Q: The target is the O-methyltransferase MSMEI_4947 from Mycobacteriales.

Target sequence: MTDTTGSQNTERLNAYAESAIIEDDAMTAARMRGEELGARAVSPATGALLSLLAQTGNAEHVVEIGTGVGVSSLWLLAGMPSTGVLTTIDPESEHHRAARETFADADIAPGRTRLINGAPTDVLTRLADESYDLVFVDGLPLSYPAFVTEAIRILRPGGLLVVNNASADGTIDDRESTDPRTLAAREAATIVADDDRFLPAVIPVGTGLLAAAKSR

Starting minibinder: MFDLIKFLNLSNEEVLELFKKFPYTPYELQQVKDELDFDEKDREIFEDYDIELHDLYFKIKRTDDEEERKELIKKYKKLLKEFYKFAEEVKKRQ

The two are predicted to dock like this:
Amino acid sequence: MTDTTGSQNTERLNAYAESAIIEDDAMTAARMRGEELGARAVSPATGALLSLLAQTGNAEHVVEIGTGVGVSSLWLLAGMPSTGVLTTIDPESEHHRAARETFADADIAPGRTRLINGAPTDVLTRLADESYDLVFVDGLPLSYPAFVTEAIRILRPGGLLVVNNASADGTIDDRESTDPRTLAAREAATIVADDDRFLPAVIPVGTGLLAAAKSR
Amino acid sequence: MFDLIKFLNLSNEEVLELFKKFPYTPYELQQVKDELDFDEKDREIFEDYDIELHDLYFKIKRTDDEEERKELIKKYKKLLKEFYKFAEEVKKRQ
Repeated sequence: MTDTTGSQNTERLNAYAESAIIEDDAMTAARMRGEELGARAVSPATGALLSLLAQTGNAEHVVEIGTGVGVSSLWLLAGMPSTGVLTTIDPESEHHRAARETFADADIAPGRTRLINGAPTDVLTRLADESYDLVFVDGLPLSYPAFVTEAIRILRPGGLLVVNNASADGTIDDRESTDPRTLAAREAATIVADDDRFLPAVIPVGTGLLAAAKSR
Repeated sequence: MFDLIKFLNLSNEEVLELFKKFPYTPYELQQVKDELDFDEKDREIFEDYDIELHDLYFKIKRTDDEEERKELIKKYKKLLKEFYKFAEEVKKRQ
């Protein structure tokens, strides 16, 4: 027996959560750049949650893997202290250019961002152990297990790992899927679940957000 | 570019206050990155400096140990001098 009332209520709550978020002109322009480039961006409610997590964690030193056109970057920056630095990594030069435009539109102060155009695995391995407050994983889904492994290393005690698209576009629980992106998402989730240092939660916002706090 | 000599003459307490109130390192490195054209080899060298300077910058801001902080600031100032020497060499080739 399917409880259609429960399903309708869940859809209504999700729609409410998304509609409760009001984005400014700089964010709207960033989303348009994303559509033009085919670069996906976090939903408004997911973005607002990223801001909330950054603020409550007092996240001064943040790494974002997958800059895209800078939508999630703006949300993270909005929650970070004004002296905080977002390191954001994307291998696509077109994303780099679009994100710079996004940050300029939003009047992000110089020095609040380190935009790195390069392969995230090359950059992450050079980052210091236990030096970052929050790591957001949102790009190059086939590499999620590697990104999560490096994020676990570079996060300070008490830091936060956040992994976007925890549902793998709705396929995370499809046992018949052979899609490499679904398999990588499952492997990344398993790495986090098997690590006793982490307290994980999957939050059903947007395409799903895995948030995991590293023990102190 | 920020005045290197002025920075090097700051006391350890003045460096800490600057780092806590202003994103000095990301700002300065971005200024150099915007001013200079790096070929592939120079870009790799820049990135090595960038990573190490930011690592020291964040450690200086966070450590509670005054003696450790003094050693980190010493390392930072030495590395910053080396970085600006590299930047000047790149500038001369343009």

All structures and binding changes here are computed predictions, not laboratory measurements.

The first substitution is Q30N, in the binder's third helix, where the glutamine makes no lasting contact with the target. What happens?

A: It brings a predicted gain and is kept. N30 hydrogen-bonds to the target backbone at P110 and T113. The shorter side chain probably holds its amide at a more suitable distance, with less flexibility to give up.

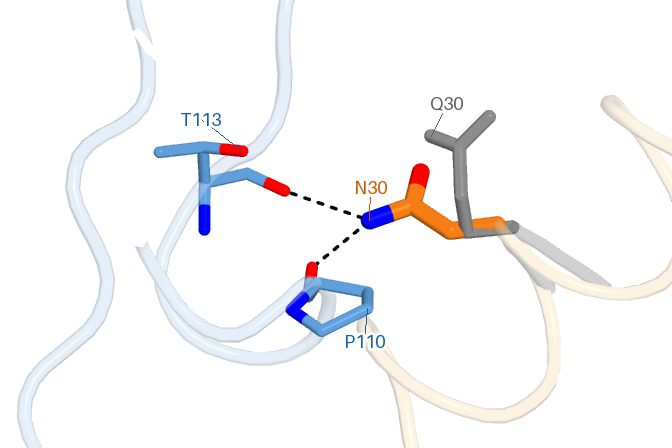
Q30N beside target P110 and T113, with the old side chain in gray, the new one in orange and target residues in blue. These views use one predicted model apiece and draw its polar contacts as dashes; some don't hold up in repeat predictions, and the text doesn't count them.

Q: D50, in the binder's fourth helix, forms a salt bridge with target R114. What does D50W do?

A: The modelled interaction gets much weaker. Tryptophan lies against R114, while binder H54 leaves that arginine for target H61 and V85. Packing apparently cannot replace the charge pair.

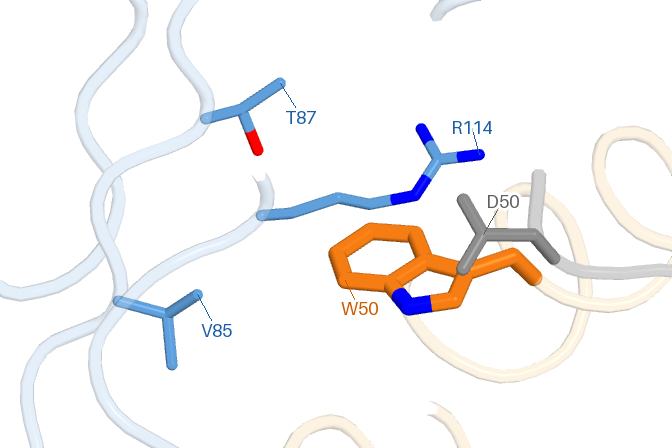
D50W with target V85, T87 and R114.

Q: Farther along that helix, R62 pairs with target D133 and hydrogen-bonds to the S131 backbone, but sits near the target's like-charged R156. How about R62M?

A: It comes out behind in the prediction. Methionine rests against target H61, S131 and R156. Losing the polar bonds seems to cost more than relieving the repulsion saves.

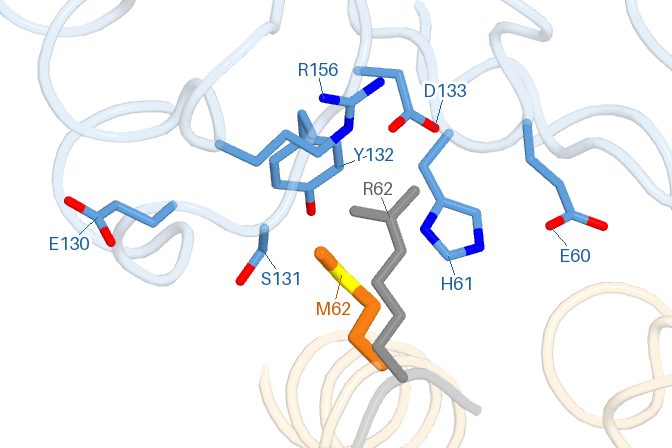
R62M among target residues including H61, S131, D133 and R156.

Q: The next variant combines D48E and H54T in the same helix. D48 makes a salt bridge to target R126, and H54 lies against target R114. What is the result?

A: Predicted affinity is about unchanged, and neither substitution is kept. E48 only grazes R126, T54 still meets R114, and binder F58 picks up target E60. Either both changes are tolerated or their effects offset each other.

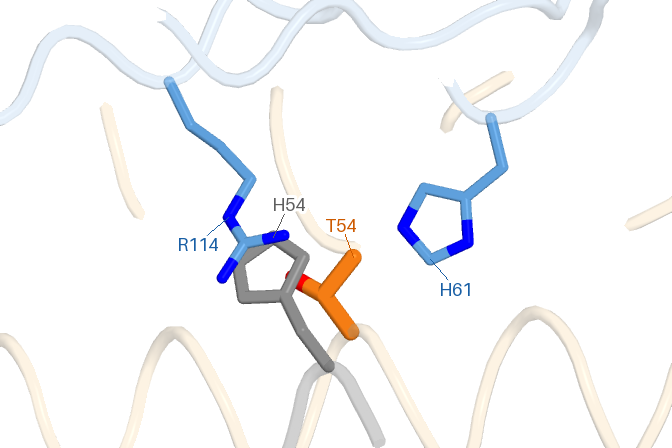
H54T with target H61 and R114.

Q: Binder D55, also in the fourth helix, only brushes target R126, A128 and Y132. How does D55I fare?

A: Predicted affinity falls. Isoleucine settles against target A128 and some contacts form elsewhere, but binder P26 and Y27 lose their hold on target V85, G111 and P110. The local packing may come at the third helix's expense.

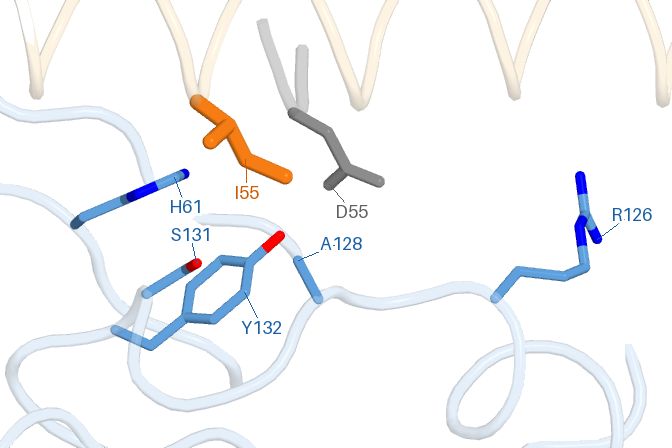
D55I with target H61, R126, A128, S131 and Y132.

Q: What about D50N with D55S, changing both the partner of target R114 and that lightly engaged aspartate?

A: The predicted loss is large. The binder cannot be placed reliably, so there are no new contacts to interpret. Removing the charge opposite R114 is a plausible cause, as with D50W, but D55S may contribute.

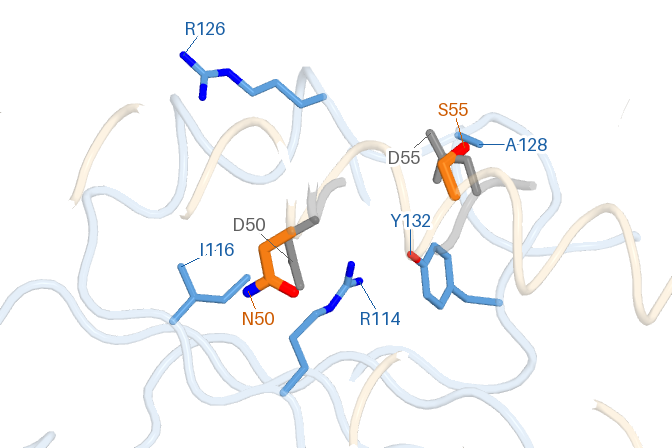
D50N and D55S with target R114, I116, R126, A128 and Y132.

Q: Back at binder R62, which bonds to target S131 and D133, what follows from R62P?

A: It falls far behind the best design so far in the prediction. Proline has no stable contact with the target. It gives up arginine's polar bonds and, lacking a backbone NH, may also disturb the helix.

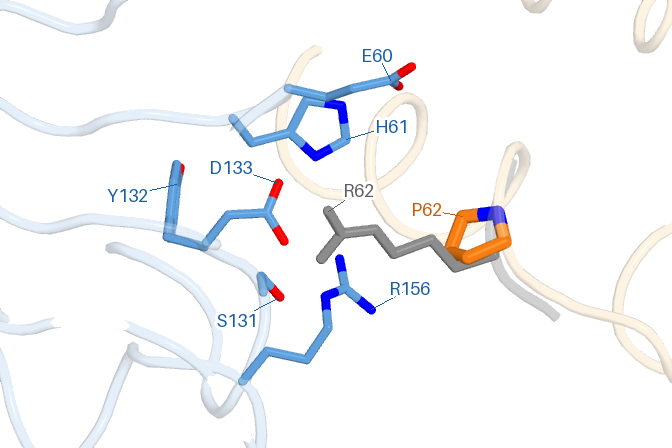
R62P with target E60, H61, S131, Y132, D133 and R156.

Q: Y27, in the binder's third helix, rests on target P110. Does removing its hydroxyl with Y27F matter?

A: Yes, the modelled interaction weakens. The ring still meets P110, but binder N30 loses its bond to that residue's backbone, and binder P26 leaves target V85 and G111. New contacts elsewhere apparently do not compensate. Why the hydroxyl matters is not evident from the contacts.

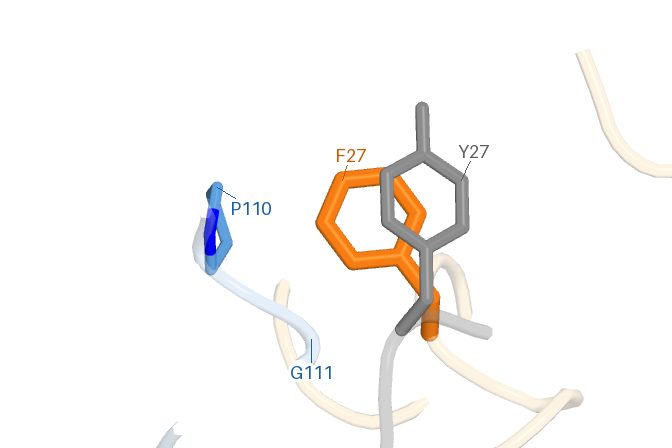
Y27F with target P110 and G111.

Q: Its neighbor in the helix, P26, touches target V85 and G111. What comes of P26V?

A: Predicted affinity rises, and P26V joins Q30N in the best design so far. Valine retains those contacts and reaches target R114. Binder H54 also gains a hydrogen bond to target H61 and packing against H61 and V85. A compact branched side chain may help both helices seat on this surface.

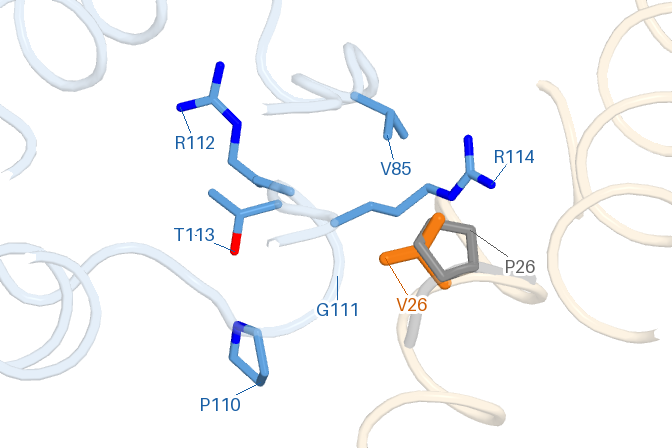
P26V with target V85 and the stretch from P110 to R114.

Q: F58, in the binder's fourth helix, now lies against target E60, H61 and V85. What does F58Y do?

A: It causes a large predicted loss. Tyrosine sits against target H61 and Y132 instead, and binder H54 loses its contacts with H61 and V85. In this design, the ring's altered placement may unsettle the histidine.

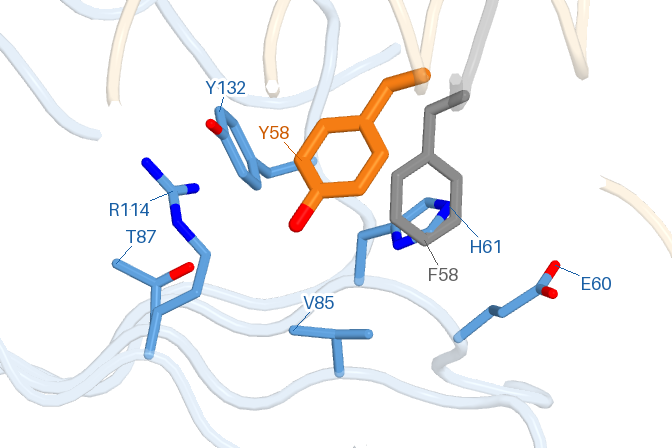
F58Y with target E60, H61, V85, T87, R114 and Y132.

Q: And L16F, in the binder's second helix, where leucine has no persistent target contact?

A: The prediction holds level, and L16 stays. Phenylalanine does not engage the target either, which probably explains the indifference.

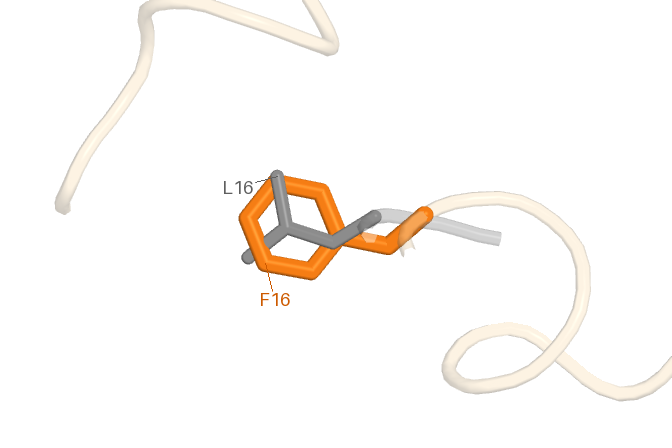
L16F, with no target residue near enough to show.

Q: Binder V26 contacts target V85, G111 and R114. How does V26Y compare?

A: Predicted affinity drops sharply. The binder shifts, with tyrosine against target G111 and R112. Binder Y27 leaves target P110, and binder N30 trades its backbone bond at P110 for one at G111. The ring is probably too bulky for valine's place.

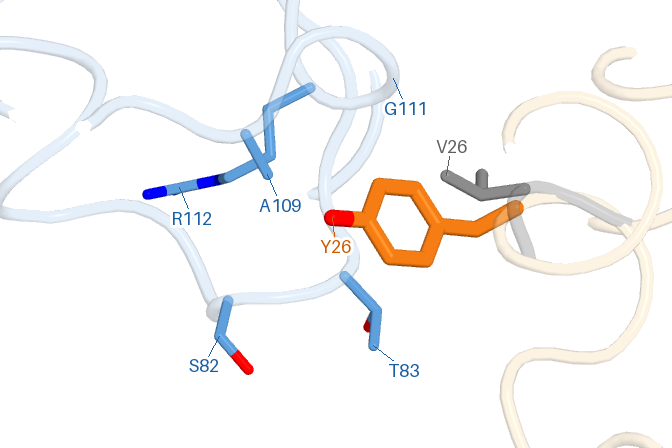
V26Y with target S82, T83, A109, G111 and R112, the old binder overlaid on the new pose.

Q: E44, in the binder's fourth helix, makes only glancing contact with target R126. What about E44Q?

A: The modelled interaction is about as strong as before, and E44 remains. Glutamine finds no regular partner, suggesting that the charge contributes little in this design.

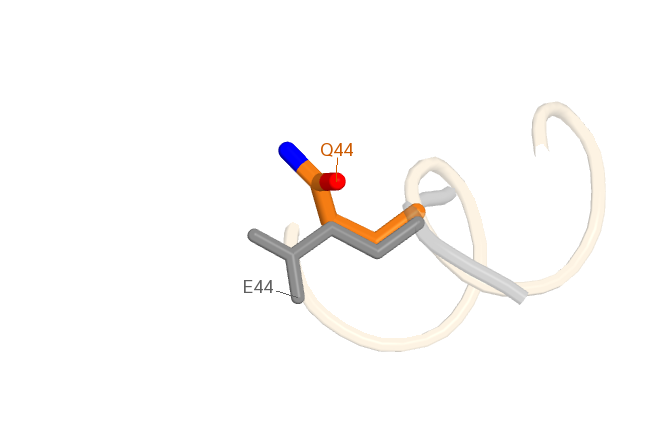
E44Q, with no target residue within drawing distance.

Q: Another variant pairs K33E with F58Y. K33, in the binder's third helix, hydrogen-bonds to the backbone of target L115, while F58 covers target E60, H61 and V85. How does it do?

A: It comes out far behind in the prediction. E33 disengages, since a carboxylate cannot donate lysine's hydrogen bond. Y58 again meets target H61 and Y132, and binder H54 again loses H61 and V85. F58Y alone gives a large predicted loss too, so the share due to K33E is unknown.

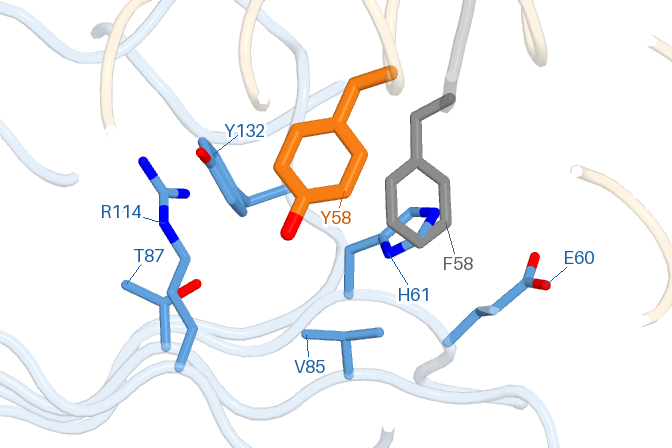
F58Y in the paired variant, with target E60, H61, V85, T87, R114 and Y132.

Q: P23, in a binder loop, leans on target G111. What is the effect of P23L?

A: The result is a predicted loss. Leucine still touches G111, but the binder moves, gaining contacts at target L127 and A128 while its V26 leaves target V85, G111 and R114. Proline's rigidity may help position the helix that follows.

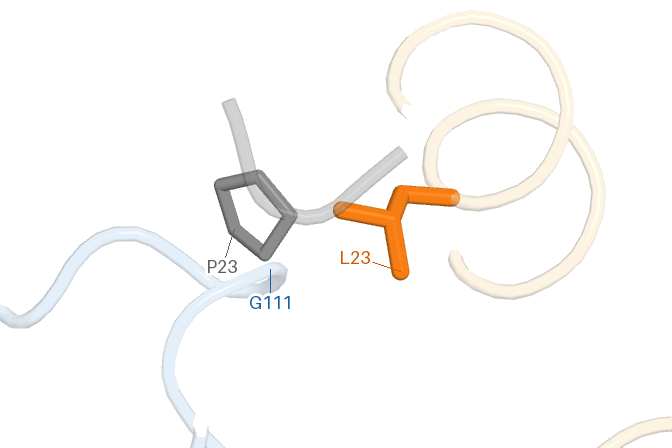
P23L beside target G111, with the old binder superimposed on the new pose.

Q: E47, in the binder's fourth helix, forms a salt bridge with target R126. What happens with E47D?

A: It roughly ties in the prediction and is not carried forward. The shorter aspartate only skims target I116 and R126, so this salt bridge seems dispensable.

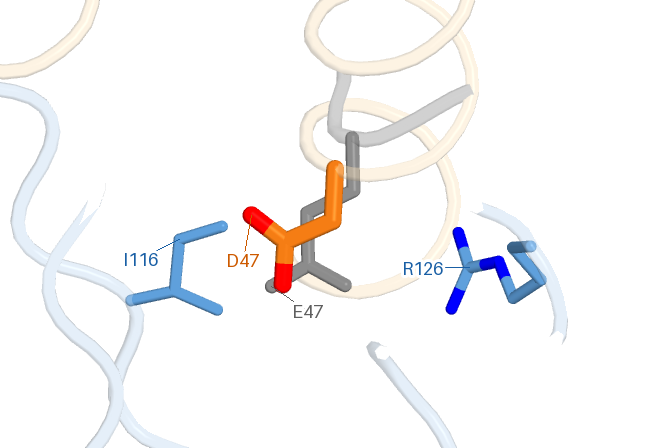
E47D with target I116 and R126.

Q: Binder E47 and D48 both pair with target R126. What about E47L and D48K together?

A: The modelled interaction gets stronger, and both are kept. L47 nestles against target I116 and R126, K48 hardly reaches R126, and binder E44 now forms a salt bridge with it. Leucine may supply nonpolar packing while E44 takes over the charge pairing, though neither substitution can be credited separately.

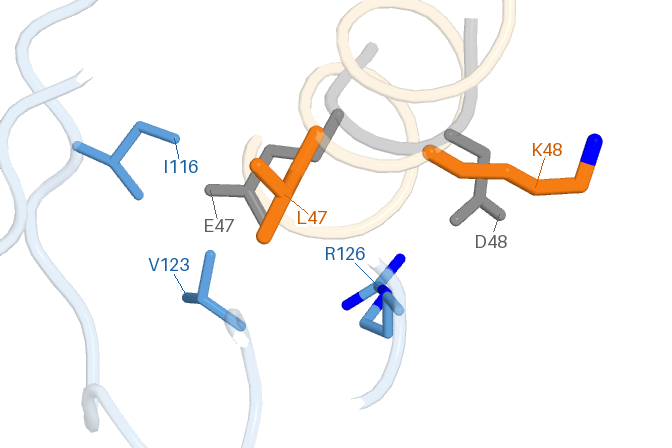
E47L and D48K with target I116, V123 and R126.

Q: In this design, binder F58 still lies on target E60, H61 and V85. How does F58Y fare here?

A: Predicted affinity stays about the same, so F58 remains. Tyrosine touches target H61 and hydrogen-bonds to the E60 backbone, and binder H54 keeps its contacts. That may explain why the earlier penalty disappears, although the contacts do not show how L47 and K48 permit this arrangement.

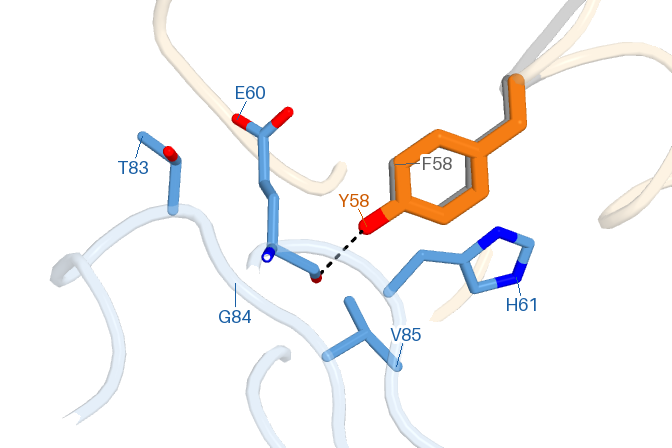
F58Y with target E60, H61, T83, G84 and V85.

Q: Which design is best overall?

A: The one carrying P26V, Q30N, E47L and D48K. It is far ahead of the start in the prediction, with a confidently modelled interface.

Its sequence is: MFDLIKFLNLSNEEVLELFKKFPYTVYELNQVKDELDFDEKDREIFLKYDIELHDLYFKIKRTDDEEERKELIKKYKKLLKEFYKFAEEVKKRQ

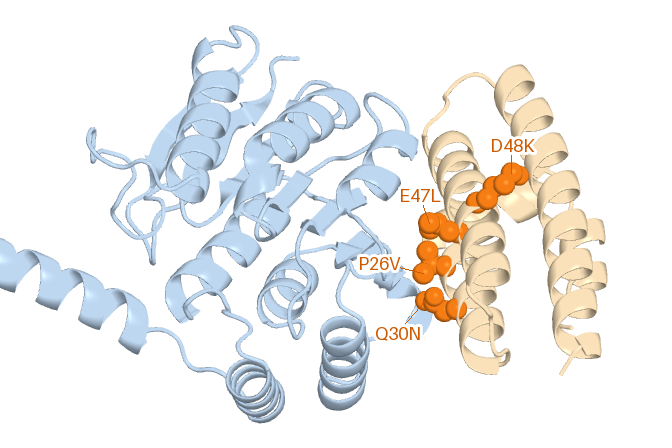
The final complex, with the target in pale blue, the binder in pale orange and side chains that differ from the start as orange spheres.

Q: What does this target want from a binder?

A: The predictions favor two binder helices set against the target's V85 strand, its P110 to I116 stretch and the surrounding charges. In and just before the third helix, they favor proline at 23, a compact nonpolar residue at 26, tyrosine at 27 and a short amide at 30 that bonds to target backbone. Binder K33 also bonds to backbone and D34 pairs with target R100, though no variant isolates either.

In the fourth helix, they favor an acid at 50 facing target R114 and arginine at 62 facing target D133 and E60. Binder K61 also pairs with E60 in the final design, while binder H54 and F58 cover target H61 and V85. Near target I116 and R126, leucine at 47 together with lysine at 48 is preferred to the original acids, with binder E44 supplying the salt bridge.

The predictions disfavor a large ring at 26, loss of the acid at 50, isoleucine at 55, and methionine or proline at 62. Even a hydroxyl calls for care: removing it at 27 weakens the modelled interaction, and adding it at 58 is costly or neutral depending on the rest of the binder.